The target is a bacterial type II toxin-antitoxin system toxin of the RelE/ParE family.

Target sequence: MTYDIHITAAAERDILRASDHIEFVLKNPQAADDLLDEAEAQINTLAEFPNKFKLVDDPVLASWGIHFVIVNGYLAFYIINEETHRVTIVRFLFQKSNWTTILGHGFSLL

Starting minibinder: MSEMELFLRRLGVSEEEFLEVLRTAAEENGSEKARAVLEDFAENGPTLAVLKRYMSLFEALVMVRKWKRAQRAAAQ

Co-folded model of the target and the binder:
């Protein structure tokens, strides 16, 4: 069973910001390329193995079905819709960031 | 400025360079998505709405980065 991969606008902006920071602030274009290559590789595995990576440790976010995959010091957060066979990448955040707060605020649908 | 122009400026490529990115992906890497985008751009114009019919902006970002790496290698 192959799942469709959807990347939200927020996650796209997160990835671009991470890549730009590494390339232009840290002045390391090779590491920026490595980040994007690893992001591509890991995200693509979710099409075949959407449950490969565990839920986040935070109990509220986990109850919302949020998984994460590690990408070179960043976390790609995703959810799985079993009915539509879709994986949605919702955010891409530095692992040392306040991602619990960021995800909680962004997932507050109301 | 259009959403497409803002996107391309953020990636550091011109529209002409982005078309070459797509052409390279279609011709050298066999990308059906890139070929479809090029054909649809020719009919409907180079917009984000057209691009998104065939690929995510992440996929486009990766194509641009790979193209830039190839350009740097060829300049040596």
């Amino acid at each position: 069973m192959t799942y469709d991969i959807h990347i939200t606008a927020a996650a796209e902006r997160d990835i671009l910001r991470a890549s730009d920071h590494i390339e232009f602030v840290l002045k390391n274009p090779q590491a920026a390329d490595d980040l994007l290559d690893e992001a591509e590789a890991q995200i693509n595995t979710l099409a075949e193995f959407p449950n490969k990576f565990k839920l986040v440790d935070d109990p509220v976010l986990a109850s919302w079905g949020i998984h994460f995959v590690i990408v070179n010091g960043y976390l790609a957060f995703y959810i799985i819709n079993e009915e539509t066979h879709r994986v949605t990448i919702v955010r891409f955040l530095f692992q040392k960031s306040n991602w619990t707060t960021i995800l909680g605020h962004g997932f507050s649908l109301l | 400025m259009s959403e497409m122009e803002l996107f391309l400026r953020r990636l550091g490529v011109s529209e002409e360079e982005f078309l070459e990115v797509l052409r390279t992906a279609a011709e050298e890497n066999g990308s059906e998505k890139a070929r479809a985008v090029l054909e649809d751009f020719a009919e409907n114009g180079p917009t984000l709405a057209v691009l998104k019919r065939y690929m995510s902006l992440f996929e486009a970002l990766v194509m641009v980065r790979k193209w830039k790496r190839a350009q740097r290698a060829a300049a040596q």

Every structure and binding outcome here comes from computation, and none has been measured.

## Candidate 1

What happens to binding when the starting design receives R10F, S56Y and R72H?

Prediction: It likely drops sharply.

Binder Arg10 and Arg72 form salt bridges with target Asp20 and Asp33, while loop residue Ser56 grazes target Ile7 and Glu12. The variant finds no reliable pose. Lost charge or tyrosine's bulk could be responsible.

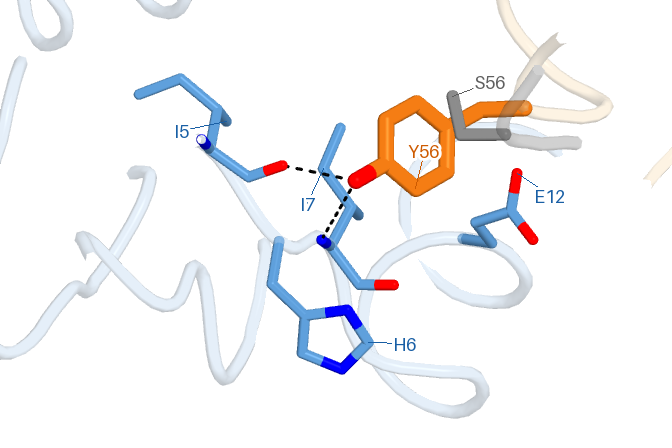
S56Y near target Ile7 and Glu12, with the old side chain gray, the new one orange and target residues blue. These views use one predicted model apiece and draw its polar contacts as dashes; the text counts only contacts that most of the models share.

## Candidate 2

Does L57F make this a better or a worse binder?

Prediction: A better binder.

In the binder's fourth helix, Phe57 keeps leucine's packing and backbone hydrogen bond with target Glu12, and also reaches target Leu16. The larger ring plausibly covers more nonpolar surface. L57F enters the incumbent, the best design so far.

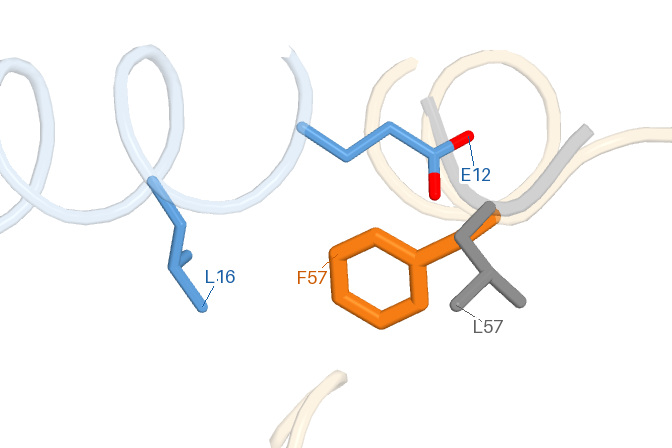
L57F beside target Glu12 and Leu16.

## Candidate 3

Is E59D a downgrade from the incumbent?

Prediction: No, essentially a lateral move.

Neither acid at binder position 59 holds a lasting contact with the target, which may be why shortening it matters little. The incumbent stays.

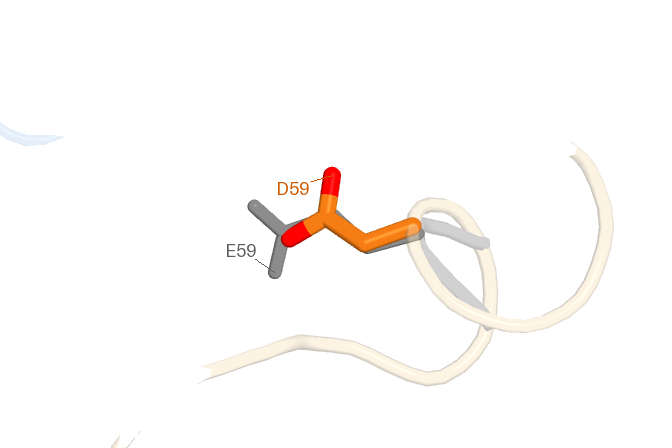
E59D, with no target residue near enough to draw.

## Candidate 4

Does F58L outperform the incumbent at binding?

Prediction: No, it underperforms.

Binder Phe58 lies against target Ile7, Ile15, Ala39 and Glu40. Leucine keeps only the last two, and salt bridges from binder Lys66, Arg69 and Arg72 are lost. Leucine seems too small for this largely hydrophobic patch.

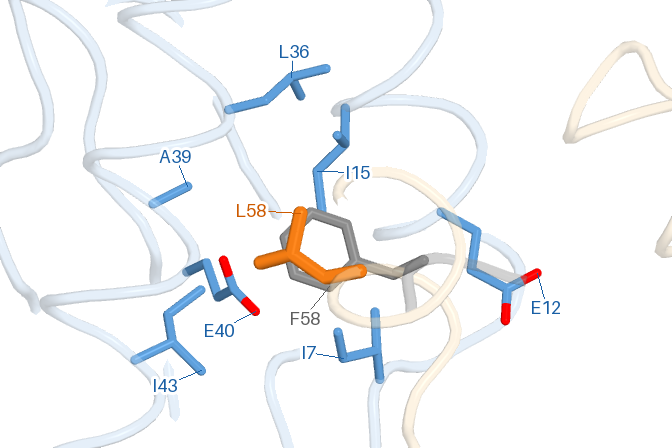
F58L among target Ile7, Ile15, Ala39 and Glu40.

## Candidate 5

What happens to binding with R65N?

Prediction: It likely falls steeply.

Binder Arg65, in helix 4, pairs with target Asp20 and Glu23 and hydrogen-bonds to Ser19. Asparagine retains only the packing against target Leu36, apparently lacking the reach and charge this acidic patch calls for.

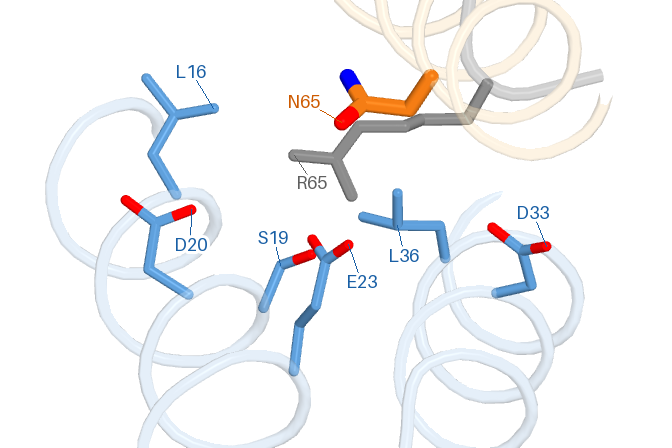
R65N near target Ser19, Asp20, Glu23 and Leu36.

## Candidate 6

Do F57H, F58W and L61M together make a better or a worse binder?

Prediction: A much worse binder.

Binder His57 hydrogen-bonds to target Glu12 but loses phenylalanine's packing. Trp58 adds target Ile43, while Met61 leaves target Leu36 for Glu12 and Ile15. The binder shifts, and its Arg65 loses target Ser19 and Glu23. Reshaping these neighbours may unseat the helix, though no single change can be blamed.

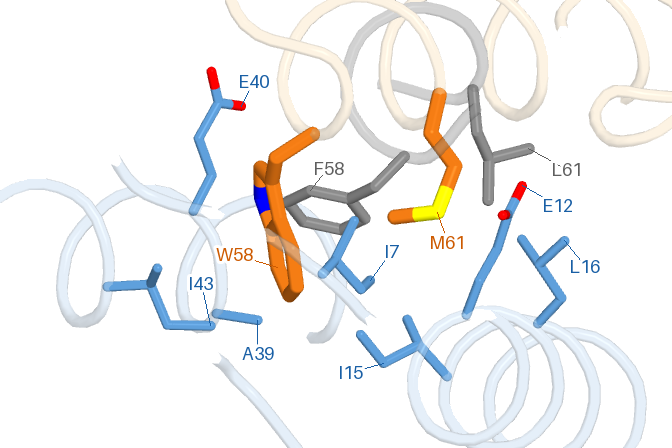
F58W and L61M near target Ile7, Glu12, Ile15, Leu16 and Ile43.

## Candidate 7

Should F57H with R65L and R69W be considered a downgrade?

Prediction: Yes, a large downgrade.

No dependable pose emerges. Besides replacing the binder's Phe57 ring, this removes Arg65, which pairs with target Asp20 and Glu23, and Arg69, which pairs with target Asp33 and Asp37. Hydrophobic replacements probably suit those acids poorly.

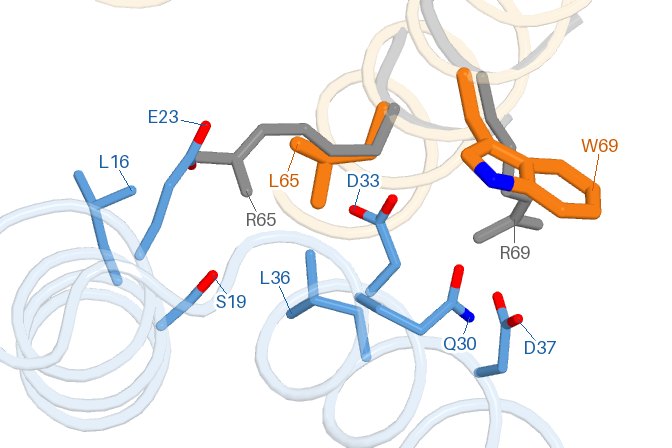
R65L and R69W, overlaid on the earlier pose, near target Glu23, Asp33, Leu36 and Asp37.

## Candidate 8

Does the combination of K66E, R69Y and R72K outperform the incumbent?

Prediction: No, it underperforms badly.

The original binder residues form salt bridges along a target helix bearing Asp33, Asp37 and Glu40. The variant has no convincing placement. Lys72 stays positive, but Tyr69 is neutral and Glu66 could repel target Glu40, so the combined charge loss is a likely cause.

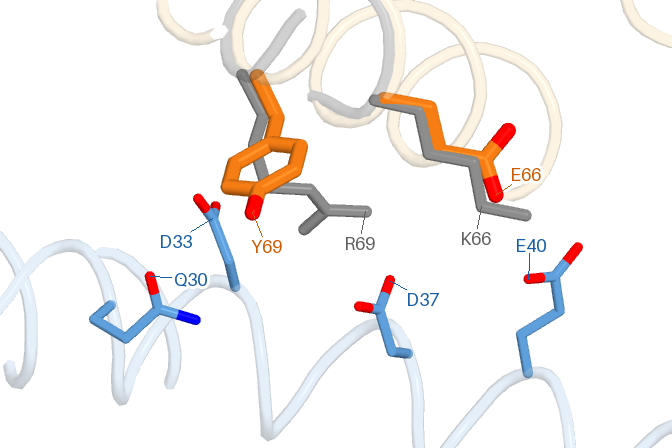
R69Y and K66E, overlaid on the earlier pose, near target Asp33, Asp37 and Glu40.

## Candidate 9

What happens to binding with R72P?

Prediction: It likely goes down a long way.

Binder Arg72 pairs with target Asp33, whereas proline makes no persistent contact. Proline also disrupts helices, so the cost may reflect a distorted end of helix 4 as well as the missing charge.

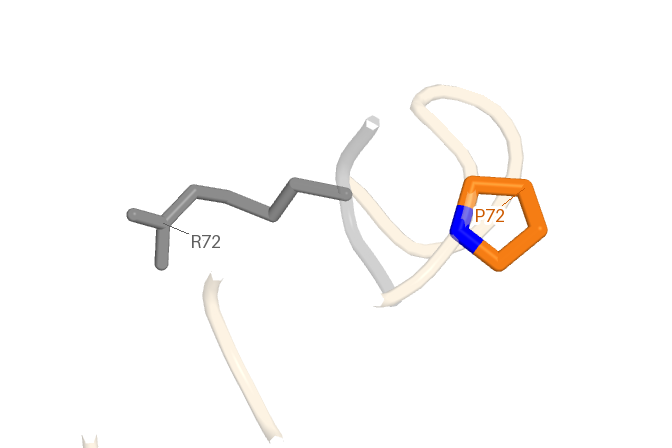
R72P, with the old binder overlaid on the new pose and no target residue near enough to draw.

## Candidate 10

Does F57N give a better or a worse binder?

Prediction: A worse binder.

Binder Asn57 hydrogen-bonds to target Glu12 and the Ile7 backbone but gives up Leu16. The binder moves, breaking its salt bridges from Lys66 to target Glu40 and from Arg69 to target Asp37. The short side chain's new bonds seem to come at the expense of the wider fit.

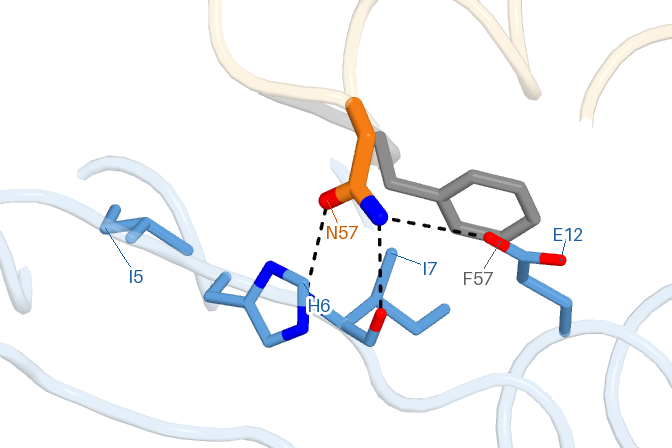
F57N near target Ile7 and Glu12, with the old binder overlaid on the new pose.

## Candidate 11

Is the variant carrying P46Q, F57K and E59D a downgrade?

Prediction: No, an upgrade.

Binder positions 46, in a loop, and 59 make no stable target contact before or after. Lys57 loses target Leu16 but keeps the packing and backbone hydrogen bond with Glu12, whose charge it may complement. Binder Arg65 trades target Ser19 and Asp20 for Asp33 and the Pro29 backbone. This candidate alone cannot apportion credit, and all three changes join the incumbent.

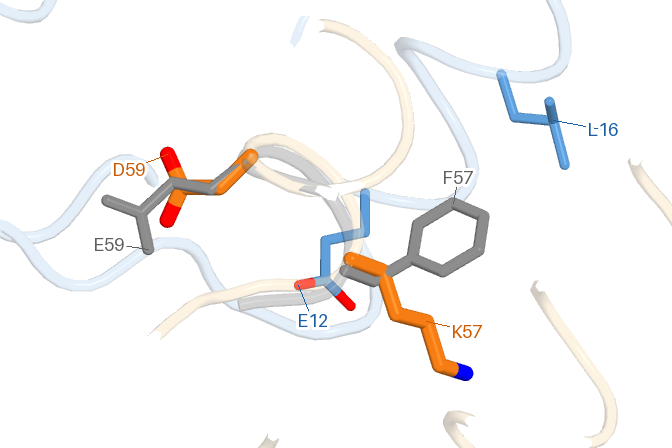
F57K and E59D, with target Glu12 and Leu16.

## Candidate 12

Does combining S56D, L61Y and R72F outperform the incumbent?

Prediction: No, it falls far short.

The variant settles into no trustworthy pose. Binder Asp56 might repel target Glu12, Tyr61 might crowd the space where leucine meets target Leu16 and Leu36, and Phe72 cannot form a salt bridge with target Asp33. Any of these could contribute.

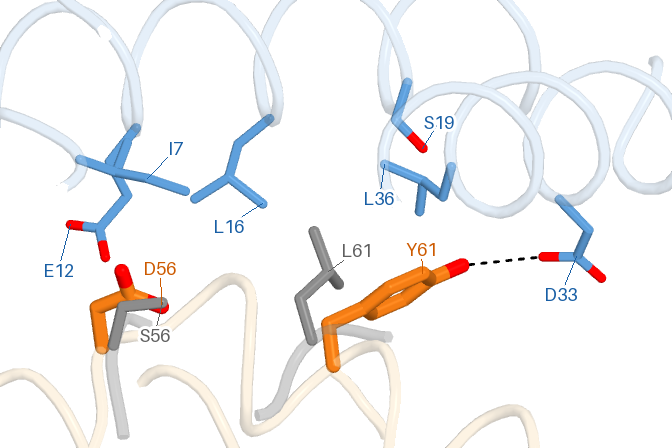
L61Y and S56D near target Ile7, Glu12, Leu16 and Leu36.

## Candidate 13

What happens to binding with V62S?

Prediction: It likely goes down.

Binder Val62 only brushes target Leu36 and Glu40, and serine brushes Leu36 alone. Yet the binder repositions, and its Arg65 loses target Pro29, Asp33 and Leu36. Such light contacts hardly explain this; valine may help hold helix 4 in place.

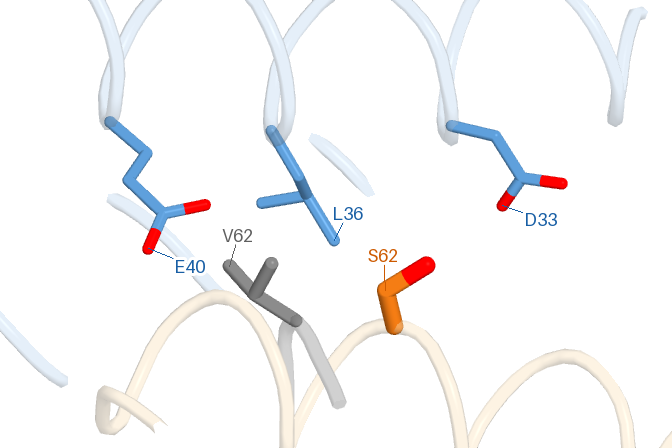
V62S near target Asp33, Leu36 and Glu40.

## Candidate 14

Does K57F turn the incumbent into a better or a worse binder?

Prediction: A worse binder.

Binder Phe57 regains target Leu16 but lacks the backbone hydrogen bond to Glu12, and binder Arg65 lets go of target Pro29. With Gln46 and Asp59 unchanged, this isolates an advantage for lysine, perhaps its positive charge beside the target's glutamate.

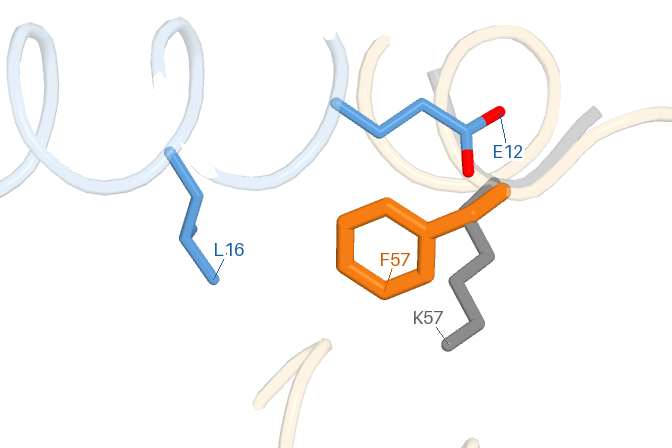
K57F beside target Glu12 and Leu16.

## Candidate 15

Should R69E be considered a downgrade?

Prediction: Yes, a severe downgrade.

Binder Arg69 bridges target Asp33 and Asp37. With glutamate there, no credible pose is found, presumably because attraction to both acids becomes repulsion.

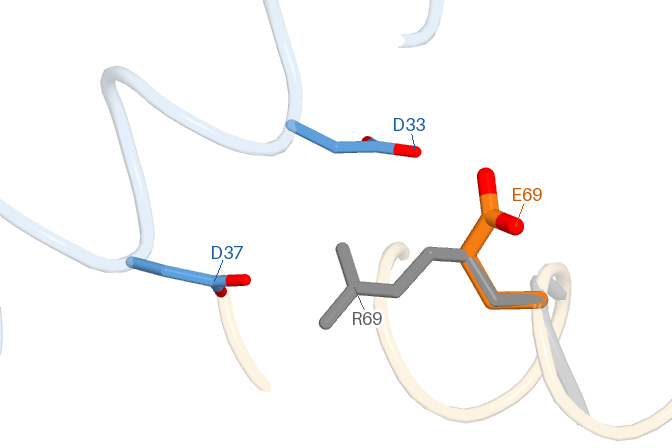
R69E, overlaid on the earlier pose, near target Asp33 and Asp37.

## Candidate 16

Does F58L, made in the current incumbent, outperform it?

Prediction: No, it underperforms by a wide margin.

Binder Leu58 keeps target Ile7 and Glu40 and gains Ile43, but loses Ile15 and Ala39. The pose slides, taking binder Leu61 off target Leu36. In both backgrounds, the phenylalanine ring appears to anchor the helix.

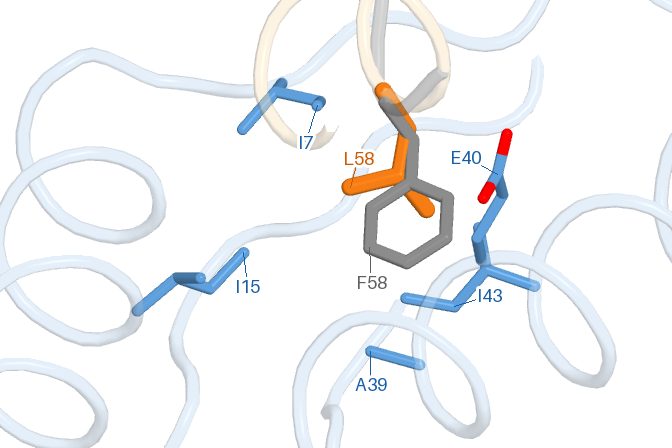
F58L among target Ile7, Ile15, Ala39, Glu40 and Ile43, with the old binder overlaid on the new pose.

## Candidate 17

What happens to binding with K52R?

Prediction: It likely goes up.

Lys52, in a binder loop, has no regular partner on the target. Arginine forms a salt bridge with target Glu12, plausibly through its longer reach and broader charged tip, and binder Phe58 adds packing against target Leu36. K52R is kept.

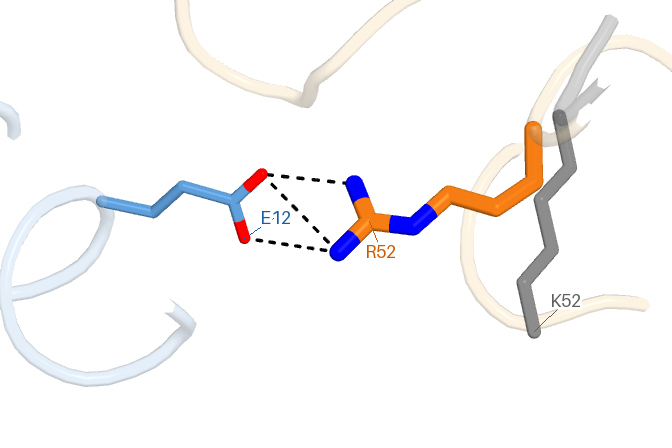
K52R beside target Glu12.

## What the target wants

The best design carries P46Q, K52R, L57K and E59D, and is predicted to bind far better than the start.

Final sequence: MSEMELFLRRLGVSEEEFLEVLRTAAEENGSEKARAVLEDFAENGQTLAVLRRYMSKFDALVMVRKWKRAQRAAAQ

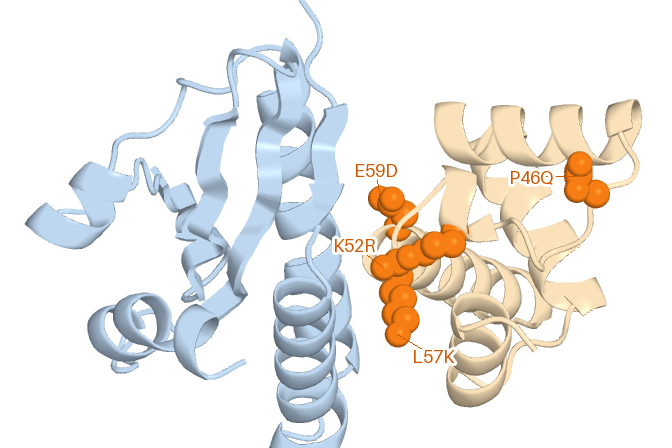
The final complex, with the target pale blue, the binder pale orange and side chains that differ from the start as orange spheres.

The predictions favor a binder helix with a hydrophobic anchor flanked by positive charge. Phe58 covers target Ile7, Ile15, Leu36, Ala39 and Glu40, supported by binder Leu61 on Leu36 and by Val62 at the edge. Near target Glu12, they favor arginine at binder position 52 and, at 57, lysine over phenylalanine, which in turn beats leucine and asparagine.

Further along, they favor long basic side chains: binder Arg65 for target Glu23 and Asp33, and Arg69 for target Asp33 and Asp37. Binder Lys66 and Arg72 pair with target Glu40 and Asp33, though the need for their charge is less cleanly tested. Binder position 59 accepts either acid.

The predictions disfavor shrinking binder Phe58, serine at 62, a short neutral side chain at 65, an acid at 69 and proline at 72.